Side-chain swaps in a minibinder against a bacterial ferredoxin

The binder covered a surface of strands and neighbouring loops on a ferredoxin from the Terrabacteria group, where aromatic and aliphatic side chains lay among polar and charged ones. Nothing was tested at the bench: all structures and effects on binding were model predictions.

Target sequence: MQKKAKSRGIAVNGQGGYERHILLCTGLRQSGDTCCPAEEGAKTWKYLGKRLKQLTQDGHNIYRTEVECLMFCRGGPLAVVYPEGTWYCHVTAEVCERIIQEHLLEGKPVEEFMFARNPFLKDL

Starting binder, 65 residues: FHHARFDPRFENLEAKVREAARNLPRRSAKLFEARDRDGREWSVLAVVERDGNLIWYPEPPLEEV

Predicted starting complex, target first:
Amino acid sequence: MQKKAKSRGIAVNGQGGYERHILLCTGLRQSGDTCCPAEEGAKTWKYLGKRLKQLTQDGHNIYRTEVECLMFCRGGPLAVVYPEGTWYCHVTAEVCERIIQEHLLEGKPVEEFMFARNPFLKDL
Amino acid sequence: FHHARFDPRFENLEAKVREAARNLPRRSAKLFEARDRDGREWSVLAVVERDGNLIWYPEPPLEEV
Repeated sequence: MQKKAKSRGIAVNGQGGYERHILLCTGLRQSGDTCCPAEEGAKTWKYLGKRLKQLTQDGHNIYRTEVECLMFCRGGPLAVVYPEGTWYCHVTAEVCERIIQEHLLEGKPVEEFMFARNPFLKDL
Repeated sequence: FHHARFDPRFENLEAKVREAARNLPRRSAKLFEARDRDGREWSVLAVVERDGNLIWYPEPPLEEV
């Protein structure tokens, strides 16, 4: 697995060593009133890790990153997926599995939980 | 696969991204707007990973749904 682009801090627009990148807000150390419930986020993070490990065994290369806050005040847990720039709310383990199957593997964003998107990611 | 070509569209943004993220703690993200050298607007997500690595994604302004 190649890690060179990540160490450079250069944006990955679907051109890197991974097919897609999901960033999950697990909440936490923020001053109290967060829209991202930390307990639920931690459960989703564990679930995602288990599933991506399985997918890696199947030959997929999908990257995940845990963050404390994604800067939006929507119903958490929140996630964003690149290269499509699709932002999701209510990302429980169940919703996460839909994102895995439909978006991470097939490239079809899960519209039901989407609250924002990048309309022109491919070619600006 | 993710190797080799640095996308020229984003070279003009890198310095601005590093400045905006200069005090960003590990495991933190910041969403900010930046203008490239050609005057084009970007909505940039910058992330500092647990190991201190900076990742960033420029996007056109987000469309709410």

Each design added several swaps to the binder in the best design so far and was compared with it.

Design 1 carried I55A+E59Y+E63F. Binder Ile55 had grazed target His21, Glu59 had hydrogen-bonded to target Tyr82 and lain against Asn118, and Glu63 had formed a salt bridge and a backbone hydrogen bond with target Arg117. These swaps were predicted to weaken binding greatly. No reliable complex emerged. Trading two carboxylates for bulky rings while shortening Ile55 may have spoiled the fit, but the effects were inseparable.

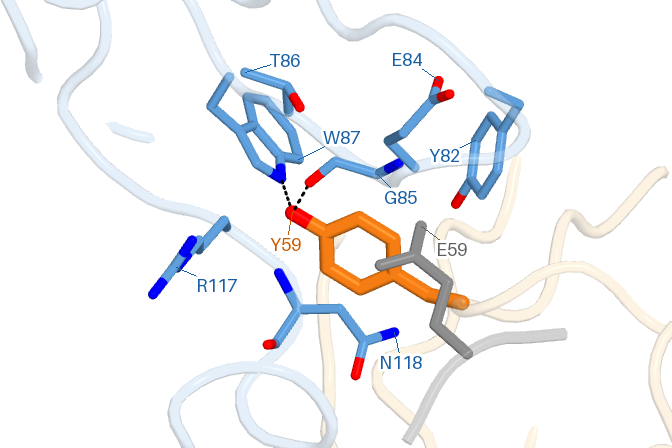
E59Y near target Tyr82, Trp87 and Asn118, with the old side chain gray, the new one orange and target residues blue. Each close-up shows one of several predicted models, with close polar atoms joined by dashes; some don't hold up in repeat predictions, and the text doesn't count them.

Design 2 carried L54P+W56F+E63R. Binder Leu54 and Trp56 had no persistent target contacts, while Glu63 had paired with target Arg117. As a result of the swaps, predicted affinity decreased. The binder shifted, and its Arg63 kept the backbone bond but lost the salt bridge. Placing like charges together could have contributed, as could proline, which lacks a backbone NH, in a strand.

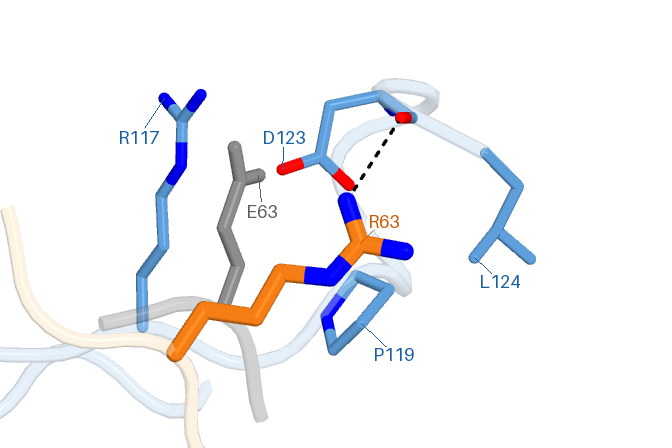
E63R near target Arg117 and Pro119.

Design 3 carried Y57M+P60Y+V65S. Binder Tyr57 had hydrogen-bonded to target His21 and packed against Tyr82, Pro60 had rested on target Asn118 and Phe120, and Val65 had lain along target Met114, Phe115 and Arg117. The model classed this mutant as strongly affinity-reducing. It found no dependable placement, perhaps because a hydroxyl, a rigid loop residue and a nonpolar contact were removed together.

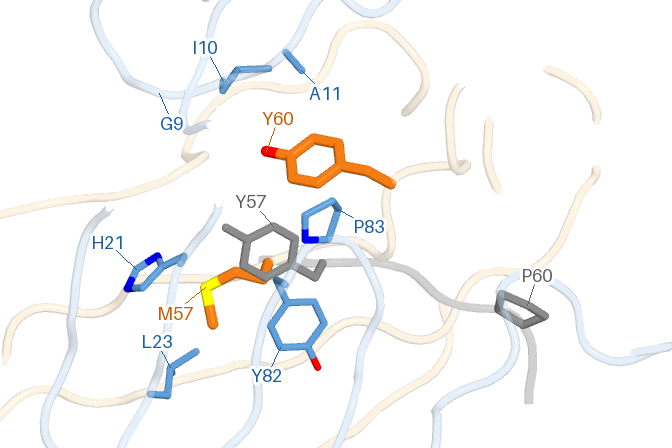
Y57M and P60Y with target His21, Leu23 and Tyr82.

Design 4 carried F10W+P61V+E64I. Binder Phe10 had no steady contact, Pro61 had brushed target Pro119, and Glu64 had formed a salt bridge with target Arg74. The binder bearing these swaps was predicted to stick about as well as the best design so far. In a shifted pose, binder Ile64 only grazed target Phe72, Arg74, Phe115 and Ala116, and binder Ile55 settled against target His21. The salt bridge appeared dispensable, or its loss was offset.

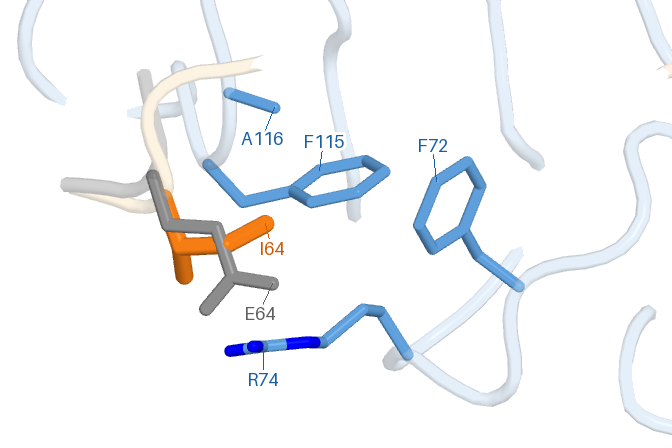
E64I near target Phe72, Arg74, Phe115 and Ala116.

Design 5 carried L45K+W56Y+P60I. Binder Leu45 had packed against target Tyr82 and Trp87, Trp56 had no lasting contact, and Pro60 had met target Asn118 and Phe120. The variant was expected to bind much more weakly. No credible pose was obtained. Burying a lysine charge in that aromatic patch was a plausible cost, though Pro60 had also been replaced.

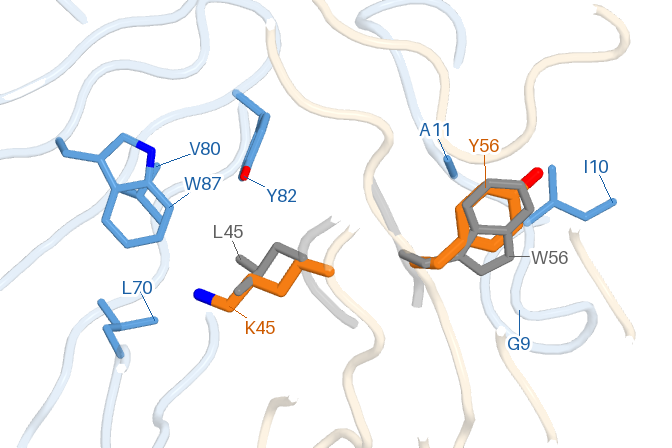
L45K and W56Y, overlaid on the earlier pose, with target Val80, Tyr82 and Trp87.

Design 6 carried L54I+P58S+P60M. Of these binder residues, only Pro60 had made steady contact, with target Asn118 and Phe120. The swaps were predicted to weaken binding sharply. The model could not place the binder with confidence. Removing two prolines may have loosened the strand end and the loop that followed it.

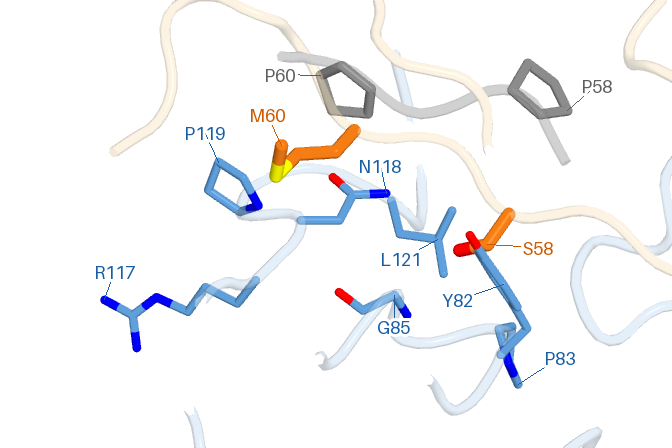
P60M and P58S, overlaid on the earlier pose, with target Tyr82, Asn118 and Pro119.

Design 7 carried H3Y+R40Y+I55T. Binder His3 and Arg40 had no regular target contacts, and Ile55 had lightly touched target His21. Computed affinity fell steeply as a result. The binding pose was uncertain, and the sparse original contacts did not explain the loss, although Ile55 had again been altered.

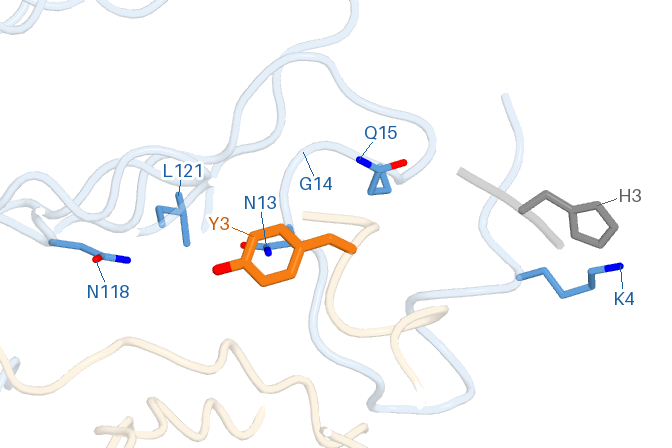
H3Y, overlaid on the earlier pose, with target Asn13, Gly14 and Gln15.

Design 8 carried H2Y+A29Q+I55R. Binder His2 had lain against target Gln15 and Gly16, with a backbone bond to the latter. Binder Ala29 had skimmed target Val67, Cys69, Leu70 and Met71, and Ile55 had skimmed target His21. The mutant was predicted to be strongly affinity-reducing. No trustworthy complex resulted. Glutamine may have been too large for alanine's space, or arginine a poor substitute for a nonpolar strand residue.

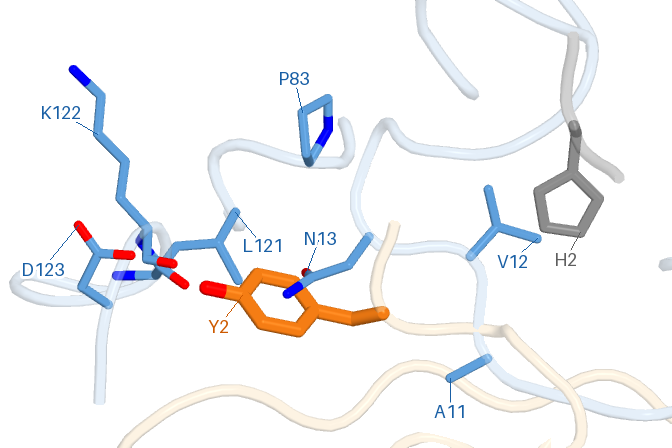
H2Y, overlaid on the earlier pose, with target Ala11, Val12 and Asn13.

Design 9 carried E19A+E59G+V65Y. Binder Glu19 had no steady contact, Glu59 had hydrogen-bonded to target Tyr82, and Val65 had packed along target Met114, Phe115 and Arg117. This binder was predicted to stick better, and it became the best design so far. Its Tyr65 kept the backbone bond to target Phe115 and added packing on Ala116, while Gly59 only brushed target Asn118, Pro119 and Leu121. The pose shifted: binder Asp51 paired with target Arg8 and binder Pro58 met target Phe120, while Pro60 lost its packing and Glu63 its salt bridge. Glycine may have allowed the chain to reseat, and tyrosine offered more surface, but neither was isolated.

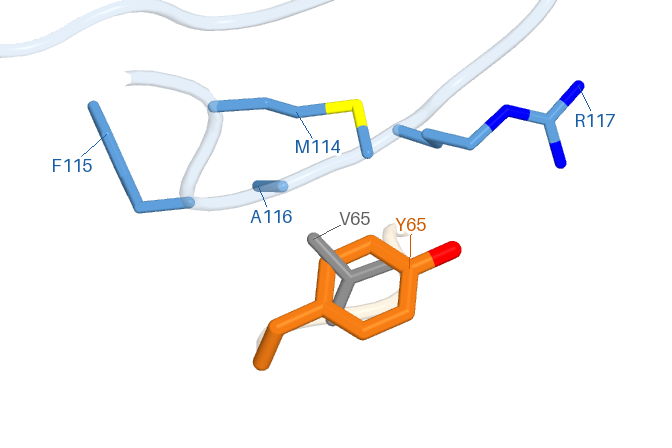
V65Y with target Met114, Phe115, Ala116 and Arg117.

Design 10 carried R40K+E49R+G59S. Binder Arg40 had grazed target Leu124, Glu49 had hydrogen-bonded to target Tyr63 and Thr65, and Gly59 had lain loosely by target Asn118. The variant was expected to show weaker binding. Binder Arg49 kept only the bond to Tyr63, Lys40 made no steady contact, and Ser59 gained a bond to the Asn118 backbone. A carboxylate probably suited the target's two hydroxyls better than arginine did.

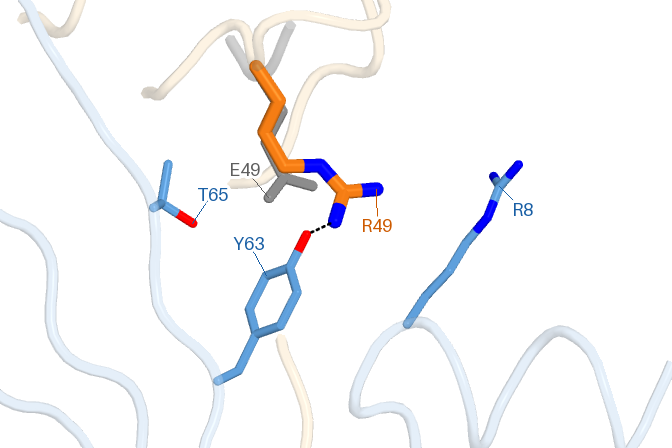
E49R near target Arg8, Tyr63 and Thr65.

Design 11 carried F1Y+I55D+E64D. Binder Phe1 had packed against target Lys122, Ile55 had grazed target His21, and Glu64 had brushed target Arg74, Phe115 and Ala116. The swaps were predicted to weaken binding greatly. In the shifted pose, binder Tyr1 lay on target Pro83 and Asp55 had no steady partner. Despite some new contacts, binder Val47 left target Leu23 and binder Glu49 left target Tyr63. Every replacement of Ile55 had accompanied a large predicted loss, suggesting that its branched nonpolar bulk helped seat the strands.

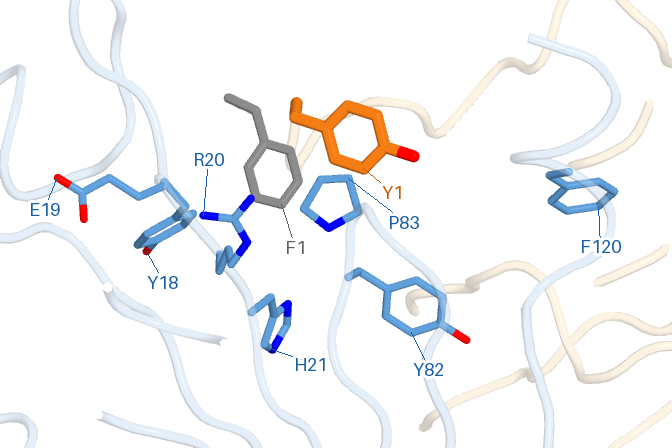
F1Y near target His21, Tyr82, Pro83 and Phe120.

Design 12 carried W56Y+P58I+E64R. Binder Trp56 had no steady contact, Pro58 had packed against target Phe120 and made a backbone bond with Leu121, and Glu64 had brushed target Arg74, Phe115 and Ala116. Predicted affinity increased as a result, making this the best design so far. Binder Ile58 kept the backbone bond without the Phe120 packing, and Arg64 made only light contacts. As the pose shifted, binder Ile55 packed against target His21, Glu63 regained its salt bridge with target Arg117, and Asp51 lost its own with target Arg8. Isoleucine suits strands better than proline, so the gain may have been indirect.

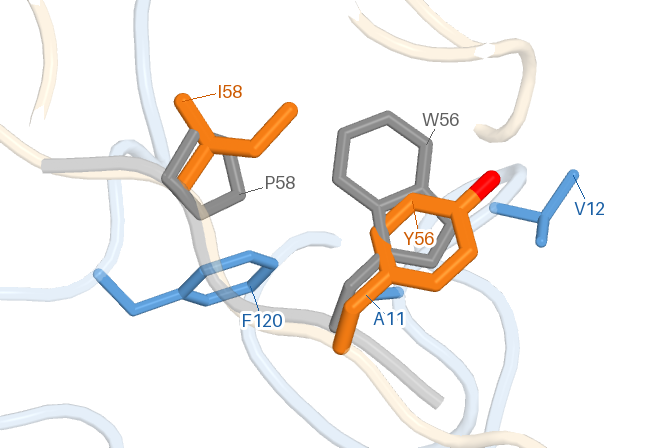
P58I and W56Y with target Ala11, Val12 and Phe120.

Design 13 carried N23R+W42Y+V48I. Of these binder residues, only Trp42 had a steady contact, with target Leu121. The model classed the mutant as affinity-neutral, and it was not kept. Binder Tyr42 still packed against Leu121, suggesting that either ring sufficed.

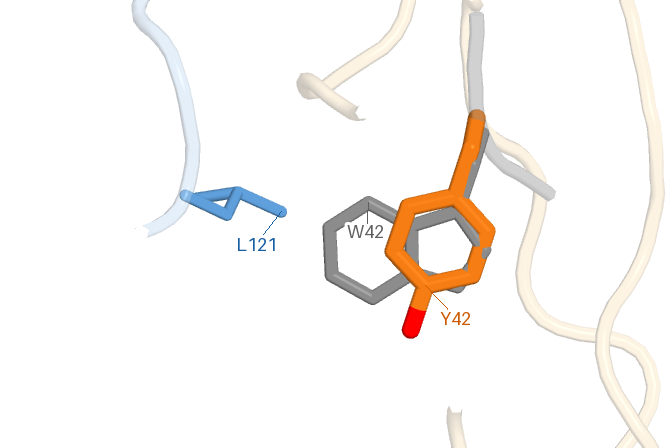
W42Y beside target Leu121.

Design 14 carried F6V+R50K+L62V. Binder Phe6 had no steady contact by then, Arg50 had paired with target Glu66, and Leu62 had packed against target Phe72, Trp87, Ala116 and Asn118. This binder was predicted to stick about as well as the best design so far. Its Lys50 lost the salt bridge, and the shorter Val62 reached only Asn118. New contacts, from binder Ser43 to target Asn118 and binder Tyr57 to target Ile10, may have compensated.

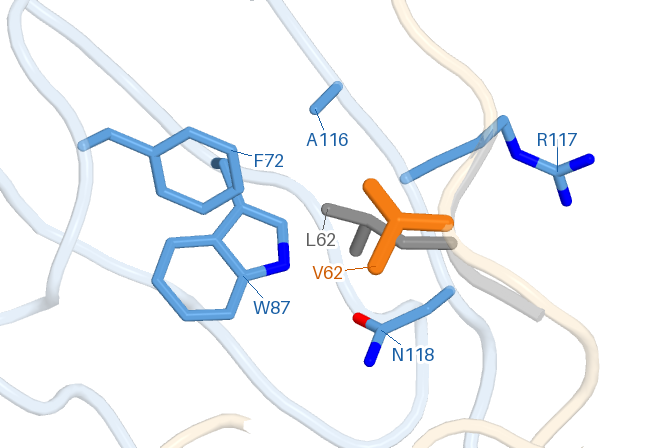
L62V near target Phe72, Trp87, Ala116 and Asn118.

Design 15 carried A4I+F6V+Y65V. Binder Ala4 and Phe6 had no persistent contacts, while Tyr65 had spanned target Met114 through Arg117. The variant was expected to bind on par with the best design so far. Binder Val65 retained packing on Met114 and Phe115 and the backbone bond to Phe115. The ring thus seemed inessential here, casting doubt on its share of the gain in design 9.

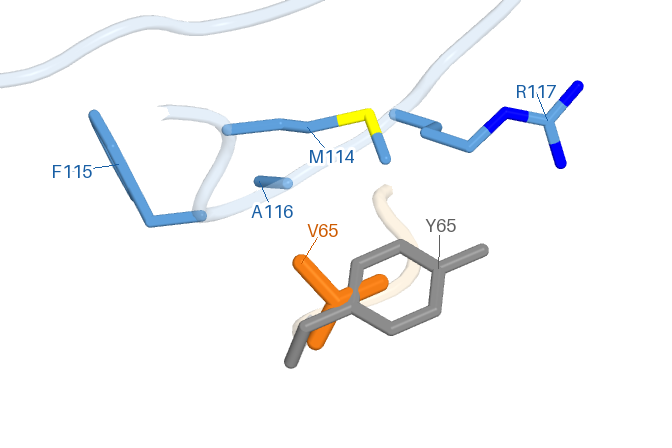
Y65V with target Met114, Phe115, Ala116 and Arg117.

Design 16 carried F10S+W42Y+V48I. Binder Phe10 had packed against target Leu124, Trp42 had packed against target Leu121, and Val48 had no steady contact. The swaps were predicted to strengthen binding and were kept. Binder Ser10 only grazed Leu124, which now met binder Tyr42 and Ile58, and binder Ser43 hydrogen-bonded to target Asn118. Shrinking position 10 may have made room for this repacking. The other two swaps had brought no gain in design 13, but N23R had accompanied them there, so F10S was not isolated.

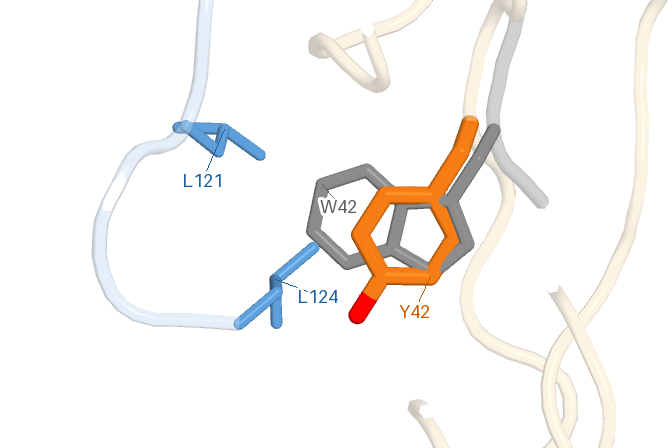
W42Y beside target Leu121 and Leu124.

Design 16 was the best overall, with a confidently modelled interface and much stronger predicted binding than the start. It combined the swaps of designs 9, 12 and 16: F10S+E19A+W42Y+V48I+W56Y+P58I+E59G+E64R+V65Y.

Final binder: FHHARFDPRSENLEAKVRAAARNLPRRSAKLFEARDRDGREYSVLAVIERDGNLIYYIGPPLERY

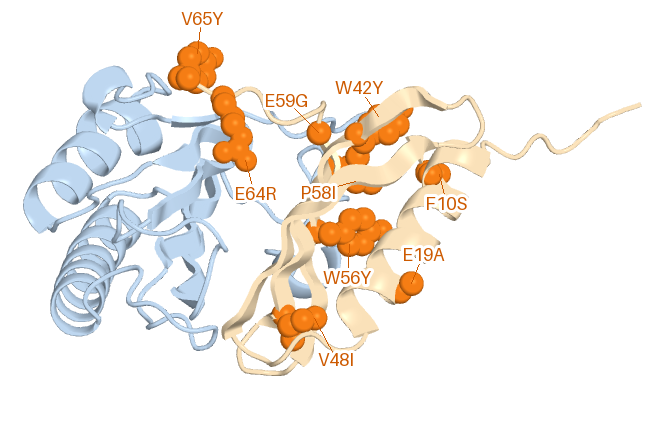
The final complex, with the target pale blue, the binder pale orange and side chains that differ from the start as orange spheres.

The predictions favored nonpolar binder strand residues over the target's hydrophobic patches: Leu31 on Phe72 and Trp87, Leu45 on Tyr82 and Trp87, Val47 on Leu23, Ile55 on His21, and Tyr42 and Ile58 around Leu121 and Leu124. Polar anchors accompanied them, with binder Tyr57 bonding to target His21, Glu49 to target Tyr63 and Thr65, Ser43 to target Asn118, and Arg27 to target Glu66 and Glu68. Backbone bonds from binder positions 27, 58, 63 and 65 held target Glu68, Leu121, Arg117 and Phe115, respectively. The favored binder had small residues at 10 and 59, proline at 60 and glutamate at 63, while 62 and 65 tolerated valine and 64 accepted varied chemistry.

Although no swap was tried alone, the predictions argued most consistently against replacing binder Ile55 or Pro60. More tentatively, they disfavored positive charge at binder positions 45, 49 and 63, a larger side chain at 29, and loss of the tyrosine at 57.